# Antibody contacts with ribosomal protein eS24

This site on small ribosomal subunit protein eS24, from Euryarchaeota, poses a problem of mixed chemistry. A helix, a loop and neighbouring strands interleave charged side chains with nonpolar ones, so a binder must cover the greasy patches without stranding charges or backbone polar groups. All structures and binding outcomes here were computed, not measured.

Target sequence: MELEIINERDNPLFNRKELNVKIIHDGGTPKISEIRDKLSALKSFKMDSFVVRSIETGYGKAESIGKVFVYADPKNMMKIEQQYILKRNGLIEEKKEEN

Starting antibody Fv: VH: QVQLQQSGAELARPGASVKLSCKASGYTSTRDSTQWLKQRPGQGLEWIGAILPSLGIIKFTQKFKDKATLTADKSSTTAYMQLSSLASEDSAVYYCARGDLLPFGLDYWGQGTTLTVSS VL: QAVVTQESALTTSPGETVTLTCRSSTGPSTFYKQINWVQEKPDHLFTGLIGGNVDRVPGVPARFSGSLIGDKAALIITGAQTEDEAIYFCALLYEFLNVFGGGTKLTVL

Predicted complex (target, then binder):
Amino acid sequence: MELEIINERDNPLFNRKELNVKIIHDGGTPKISEIRDKLSALKSFKMDSFVVRSIETGYGKAESIGKVFVYADPKNMMKIEQQYILKRNGLIEEKKEEN
Amino acid sequence: QVQLQQSGAELARPGASVKLSCKASGYTSTRDSTQWLKQRPGQGLEWIGAILPSLGIIKFTQKFKDKATLTADKSSTTAYMQLSSLASEDSAVYYCARGDLLPFGLDYWGQGTTLTVSS
Amino acid sequence: QAVVTQESALTTSPGETVTLTCRSSTGPSTFYKQINWVQEKPDHLFTGLIGGNVDRVPGVPARFSGSLIGDKAALIITGAQTEDEAIYFCALLYEFLNVFGGGTKLTVL
């Protein structure tokens, strides 16, 4: 799996960066946990400072577009993001699985 | 707490190779990377490189690109660094480190392995 | 080529607050760069203190904190103790590379 930031936008109202990430994979759409691990490793994002909000895979393609929000302050992220997004990213309760 | 146990002191001749090990114990994560550092007497720390086996990532500072090789045992929590074509400037204490906060963080450190390269 | 600069030495007294600074030639960033702080005590005893600019490593005393102040990263020791006498390294993490500063030797009376 390879990742490339294809564009980014600053959102100063929420003090975050909003990214579209191209995800090149040789199988089915990767899990959010795998994408998070690789983003943190590649871009030095703190695990508690960003969310993968959505993954959209083109029909019949081994490529996906991930929408990723990166926050300067994890406390702000915890206030701003909806609970289901935080759960999907393993950032709150619902026992995140080991990688 | 994570504990990193490094292999014992090494004595080598110029031109030889040596393989250093770093075994992690305690609570561990599948995201674990192992980072390697060099300290010569009276010198600061030099970062050599890192390996993250779960993602297939291996990276080096340019200075060490042709000097060091990093591997990890998939069935254990042990990482290895091989140093090749040893010279006197390779005499140093070598550390491994591991991060929980970031994949390449420096949260936990091994005790160091002393390498002496002598004629 | 990133360069990380730290004070070579600082002196403080027990109970005082001391701030160690770390400047990167590329400047601090909260998005694509992270600052780690590492303590070296005598006999080459290395321990991580702060990761991700501000996050204390589990088990590190609460008197240690990290922050970003202007174009610098800072390690703040609130109420220094004699056992805090050590060398403190700042490391800049950017795209898998860690670049170390020269270290600050902290003397506590």

The prefixes H: and L: mark the binder's heavy and light chains, and unprefixed residues belong to the target. Numbering runs sequentially along each chain. Each trial was compared with the running best, and its edits were carried forward only where stated.

## The loop around S44

Trial 1 combined Q to T at position L:34 with F to H at position L:96. The glutamine had hydrogen-bonded to the S44 backbone and lain against K46, while the phenylalanine had covered A41. Introduced into this binder, the pair was a large predicted setback. No reliable pose emerged, leaving the cause unresolved.

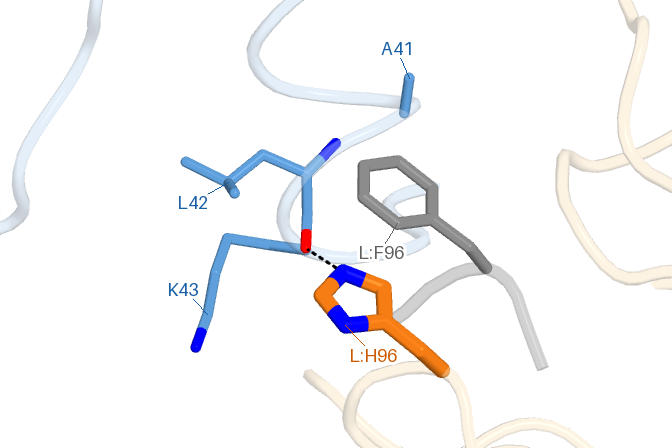
F to H at L:96 near A41, L42 and K43, with the old side chain gray, the new one orange and target residues blue, as in all close-ups. Each close-up shows one of several predicted models, with close polar atoms joined by dashes; some don't hold up in repeat predictions, and the text doesn't count them.

Trial 2 made Q to W at position L:34 and G to P at position L:52, in CDR-L2, whose backbone had hydrogen-bonded to K46. With these edits, binding was expected to be far poorer. The complex could not be placed with confidence. A bulky indole or a rigid proline may have disrupted the polar contacts with the loop.

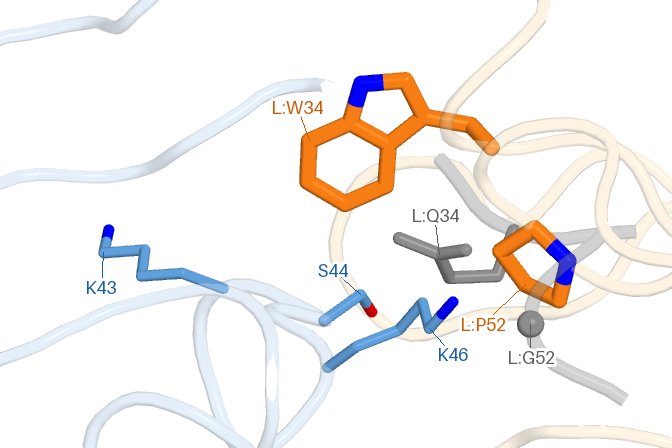
Q to W at L:34 and G to P at L:52, beside K43, S44 and K46.

Trial 3 paired L to F at position H:52, which had grazed A41, with E to I at position L:95, whose backbone had bonded to S44. On this prediction, the edits would make binding much weaker. Again there was no dependable pose from which to assign blame.

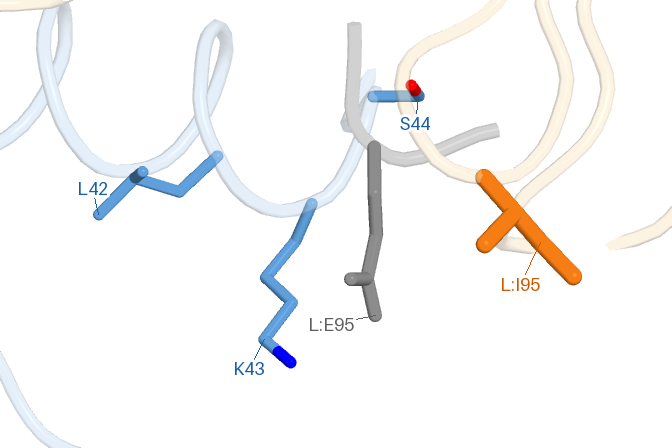
E to I at L:95, beside L42, K43 and S44.

## The strands and the helix

Trial 4 made F to I at position L:31, in CDR-L1, and L to H at position L:93, in CDR-L3. The phenylalanine had spread across R16, K17 and V70 through A72, and the leucine had rested against S44. The pair was a predicted improvement and became the running best. L:I31 met K17, F45 and V70, while L:H93 hydrogen-bonded to S44 through both side chain and backbone, although L:E95 lost its bond there. Either a snugger nonpolar fit or a polar partner for the serine could explain the gain.

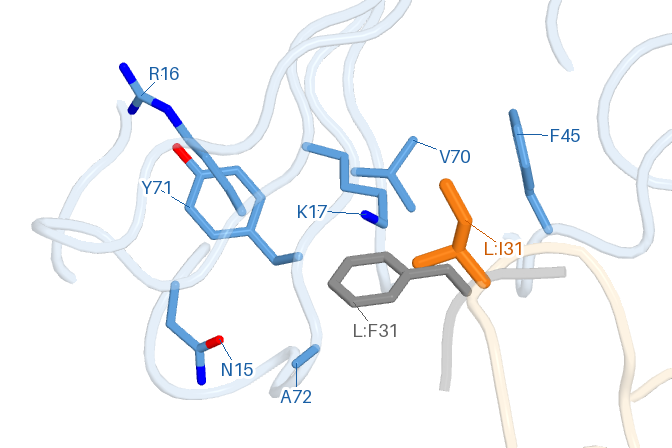
F to I at L:31, among K17, F45, V70 and their neighbours.

Trial 5 combined I to L at position H:57, a CDR-H2 residue touching K38 and L42, with T to G at position L:30, which had no lasting contact. Binding was likely to be better, by the model's estimate, and both edits were kept. H:L57 lay against L42 and L:I31 reached L19, while H:L55 left K38. Leucine's different branching may have suited the helix, or glycine may have relaxed CDR-L1.

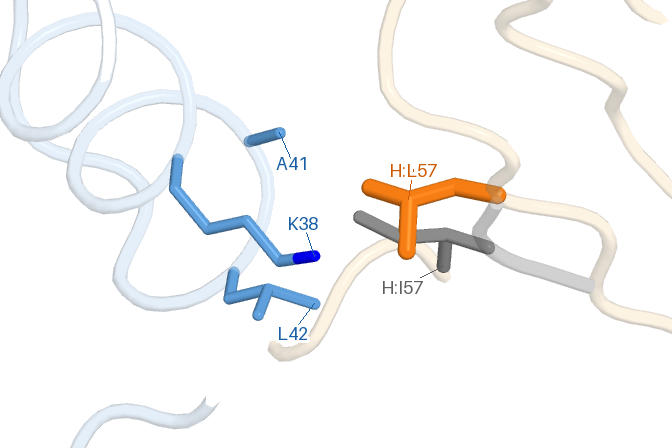
I to L at H:57, near K38, A41 and L42.

Trial 6 made Y to T at position L:32 and G to L at position L:52. The tyrosine had hydrogen-bonded to E8 and touched I5, K43 and F45, and the glycine had bonded to K46. The edits were predicted to weaken binding greatly. The pose shifted, the threonine lost hold of the target, and the leucine pressed against S44 and K46 without the backbone bond. Added bulk may have displaced the loop.

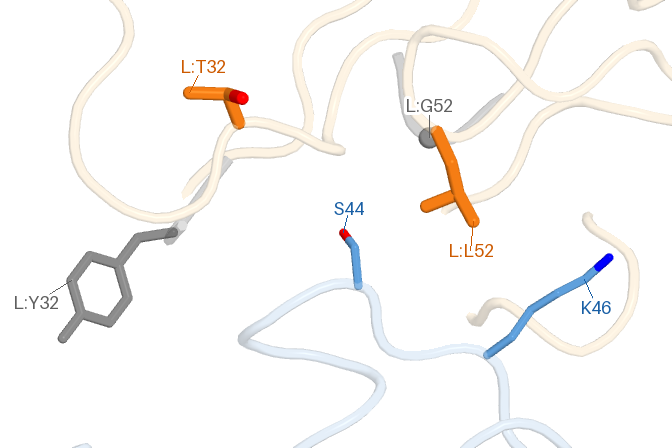
Y to T at L:32 and G to L at L:52 near S44 and K46, with the old binder overlaid on the new pose.

Trial 7 paired L to V at position H:101, in CDR-H3, with E to R at position L:95. Both old residues had only brushed the target, around S40 and L42 respectively. The pair was a major setback for computed binding. Valine fell out of contact, and arginine merely skimmed L42 and S44. A positive charge near K43 may have been unwelcome, although the shorter valine could also have mattered.

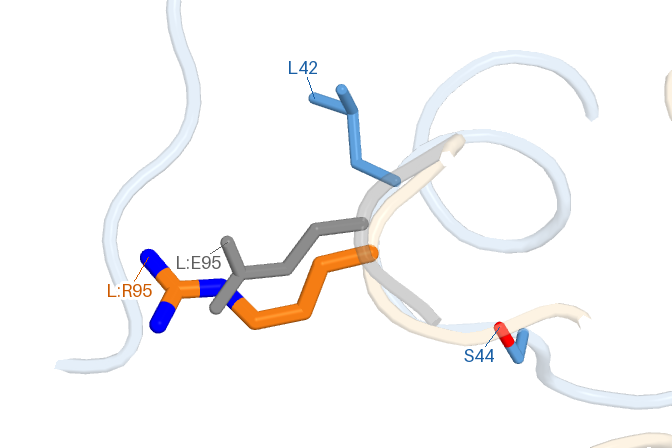
E to R at L:95, beside L42 and S44.

Trial 8 made L to Q at position H:55 and L to I at position H:57, where the leucines had touched D37 and L42 respectively. With both edits, binding was expected to be poorer. Glutamine retained D37 and added a backbone bond to K38, but isoleucine lost L42 and only grazed A41. Together with trial 5, this suggested a preference for leucine at H:57.

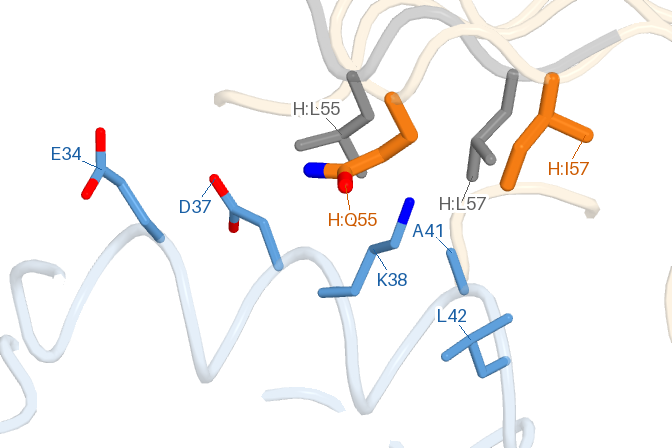
L to Q at H:55 and L to I at H:57, along D37, K38, A41 and L42.

Trial 9 combined T to R at position H:30, in CDR-H1, with G to F at position H:99, in CDR-H3. Neither old residue had consistently touched the target. On this prediction, the edits would strengthen binding, and they joined the running best. The arginine only approached D37, and the phenylalanine stayed clear of the target. However, H:R31 settled against D37, H:L55 formed a backbone bond to K38, and H:F104 met S44. The benefit was probably indirect, through loop shape or charge.

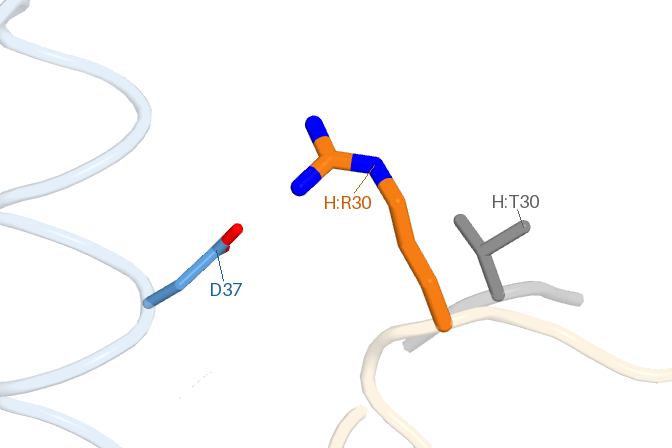
T to R at H:30, near D37.

## The light-chain contact loops

Trial 10 made Y to D at position L:32 and E to D at position L:95. The tyrosine had touched I5 and F45 and bonded to E8 and S44, while the glutamate had formed a salt bridge with K43 and a backbone bond to L42. The pair was predicted to be neutral. L:D95 preserved the salt bridge, suggesting that charge mattered more than length. L:D32 kept only F45, a tolerance the contacts did not explain.

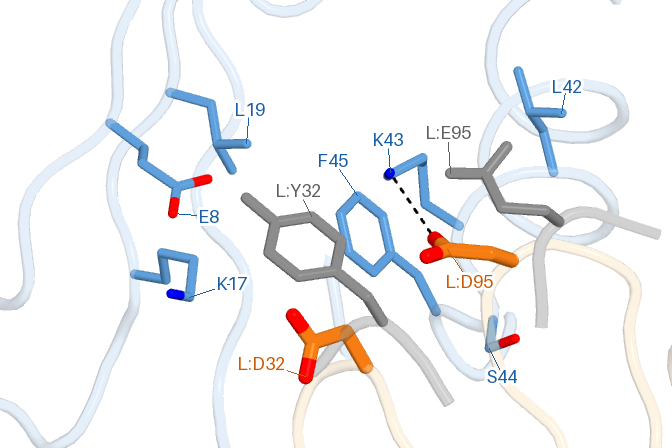
Y to D at L:32 and E to D at L:95, with E8, K17, K43, S44 and F45.

Trial 11 paired Q to E at position L:34, the partner of the S44 backbone, with Y to K at position L:94, which had skimmed L42 and S44. Modelled binding was far poorer. Lysine remained peripheral, while glutamate lost the hydrogen bond and the K46 contact. A carboxylate cannot donate a hydrogen bond as an amide can, which may explain the drop.

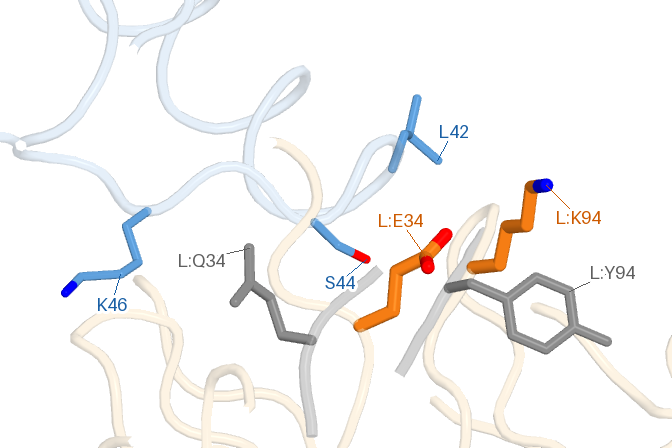
Q to E at L:34 and Y to K at L:94, near L42, S44 and K46.

Trial 12 made L to V at position H:52, at the edge of A41, and Y to T at position L:32, the partner of E8 and S44. The edits were expected to make binding much weaker. Valine lost contact, and threonine touched K17 and F45 without the tyrosine's hydrogen bonds. Since aspartate had been tolerated, losing the ring was an insufficient explanation. Threonine's branching or the valine may have been responsible.

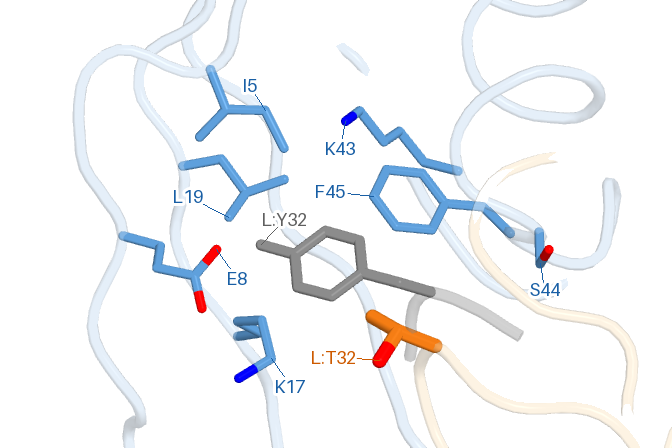
Y to T at L:32, with I5, E8, K17, S44 and F45.

Trial 13 combined I to L at position L:31, which had contacted K17, F45 and V70, with Y to F at position L:32, removing the hydroxyl near E8. The pair was a neutral change for predicted binding. Leucine traded F45 for A72, and phenylalanine lay against E8, K17 and F45. The hydrogen bond to E8 thus appeared dispensable.

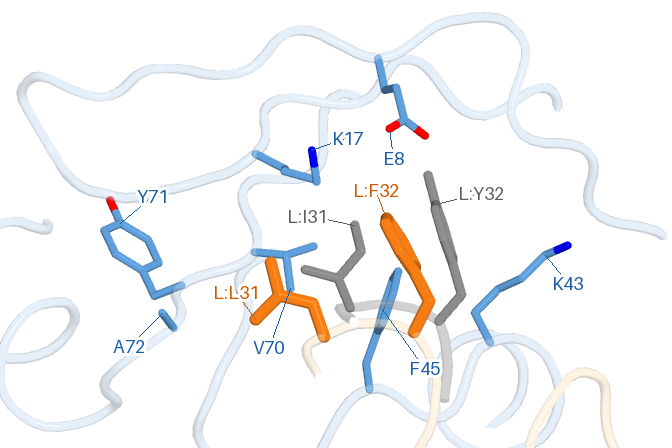
I to L at L:31 and Y to F at L:32, among E8, K17, F45, V70 and A72.

Trial 14 repeated I to L at position L:31, now with Y to H at position L:32, against the same strand surface. Binding was expected to be poorer. Leucine behaved as before, but histidine touched only F45. Comparison with trial 13 implicated the histidine, although reduced contact alone could not explain this, because aspartate had touched just as little.

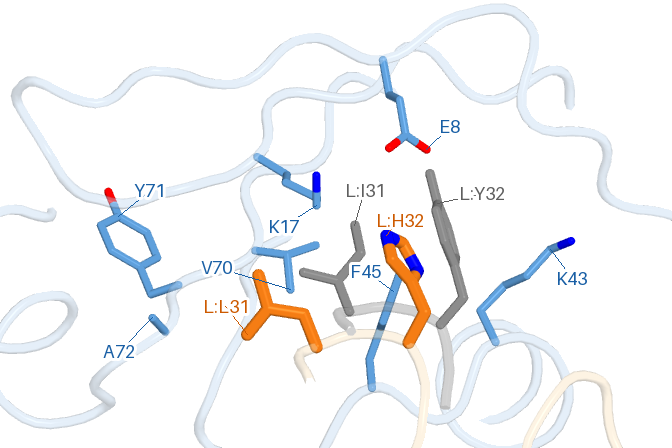
I to L at L:31 and Y to H at L:32, among E8, K17, F45, V70 and A72.

Trial 15 made I to P at position L:31, beside F45 and V70, and E to D at position L:95, opposite K43. On this prediction, binding would be essentially no different. Proline retained only K17, and aspartate kept the backbone bond to L42 without the salt bridge. Neither full coverage of the strands nor that ion pair seemed essential.

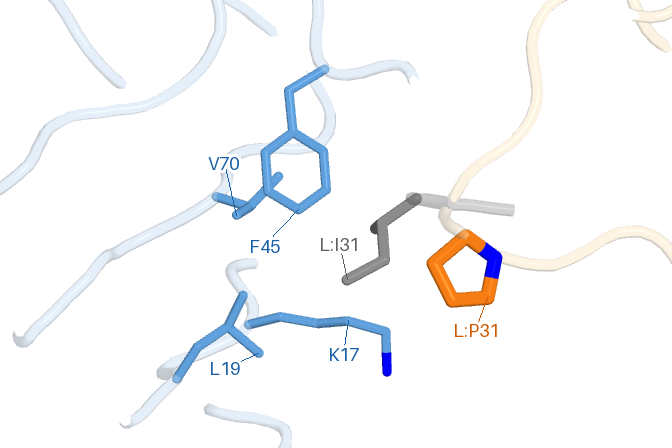
I to P at L:31, near K17, L19, F45 and V70.

## Heavy- and light-chain sides of the site

Trial 16 paired F to Q at position H:104, which had rested against S44, with Y to D at position L:32, the E8 partner. The pair was computed to be neutral. Glutamine lightly touched S44 through K46, and aspartate again kept only F45. Neither aromatic ring appeared necessary.

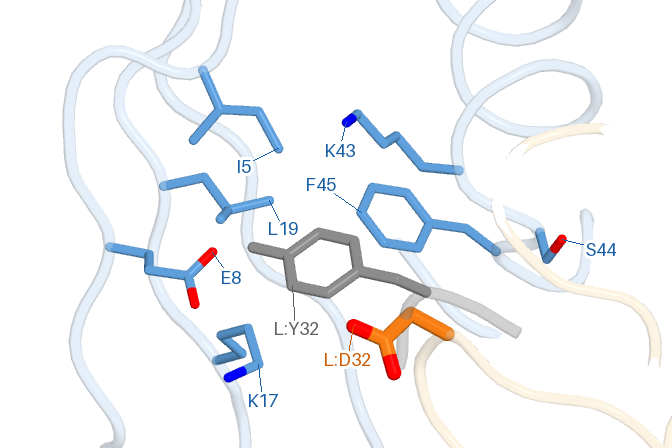
Y to D at L:32, with I5, E8, K17, S44 and F45.

Trial 17 made F to Y at position H:104 and F to K at position L:96, whose rings had met S44 and A41 respectively. Predicted binding was far poorer, and no credible pose was found. As in trial 1, a polar group had replaced the ring over A41, making L:96 the likelier cause.

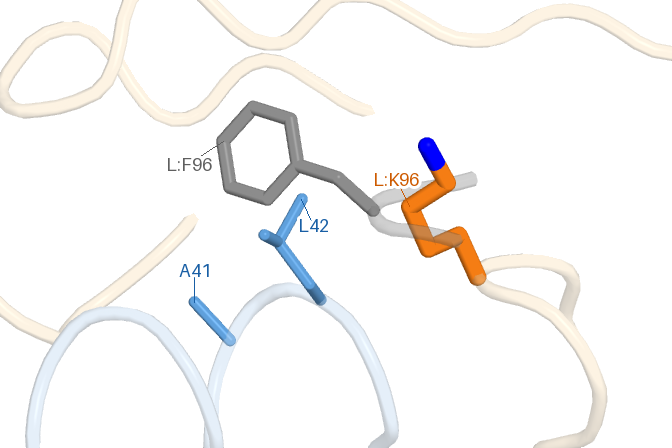
F to K at L:96, beside A41 and L42.

Trial 18 combined R to N at position H:31, which had lain against D37, with Y to F at position L:32, the hydrogen-bond partner of E8. The edits were predicted to weaken binding greatly. Asparagine hydrogen-bonded to D37 and phenylalanine kept broad contact, but H:L55 lost its bond to K38 and H:F104 left S44. Because phenylalanine had been tolerated in trial 13, losing the arginine near acidic D37 was the more probable cause.

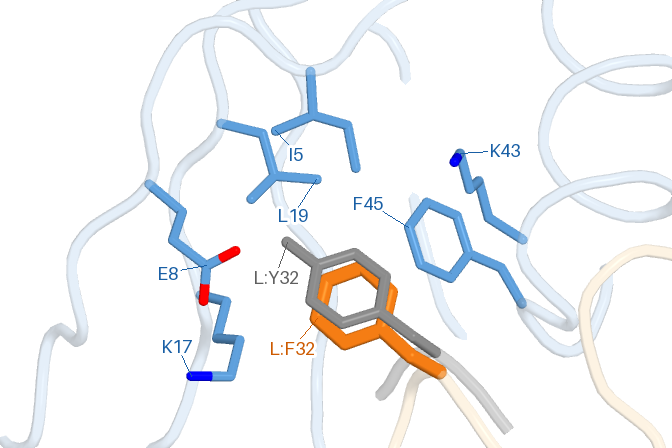
Y to F at L:32, with I5, E8, K17 and F45.

## What the target favors

The best design overall came from trial 9 and carried the edits of trials 4, 5 and 9. Its modelled interface was confident, and its predicted binding was far better than that of the starting antibody.

Final sequence: VH: QVQLQQSGAELARPGASVKLSCKASGYTSRRDSTQWLKQRPGQGLEWIGAILPSLGLIKFTQKFKDKATLTADKSSTTAYMQLSSLASEDSAVYYCARFDLLPFGLDYWGQGTTLTVSS VL: QAVVTQESALTTSPGETVTLTCRSSTGPSGIYKQINWVQEKPDHLFTGLIGGNVDRVPGVPARFSGSLIGDKAALIITGAQTEDEAIYFCALHYEFLNVFGGGTKLTVL

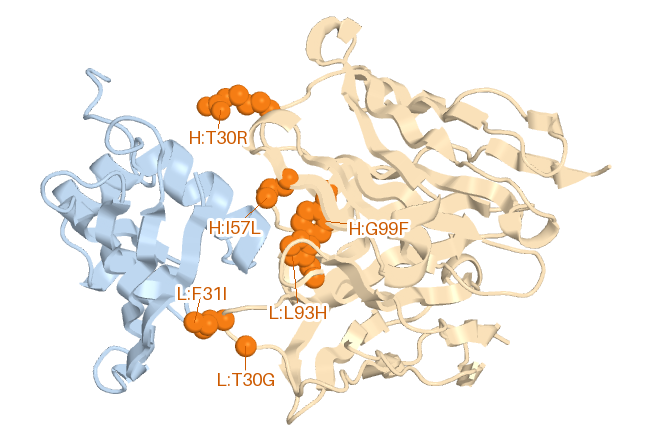
The final complex, with the target pale blue, the binder pale orange and side chains differing from the start as orange spheres.

The predictions favored polar recognition of the target's loop, with glutamine at L:34 and histidine at L:93 bonding to S44, and glycine at L:52 and aspartate at L:55 engaging K46. Along the helix, they favored arginine at H:31 near D37, leucines at H:55, H:57 and H:101, phenylalanine at L:96 over A41, and an acidic residue at L:95 near K43. The strands were more permissive, accepting isoleucine, leucine or proline at L:31 and tyrosine, phenylalanine or aspartate at L:32.

Because edits came in pairs, most individual preferences remained inferences. With that caveat, the predictions argued against replacing L:Q34 or L:G52, putting polar side chains at L:96, placing arginine or isoleucine at L:95, using threonine or histidine at L:32, and removing the positive charge at H:31.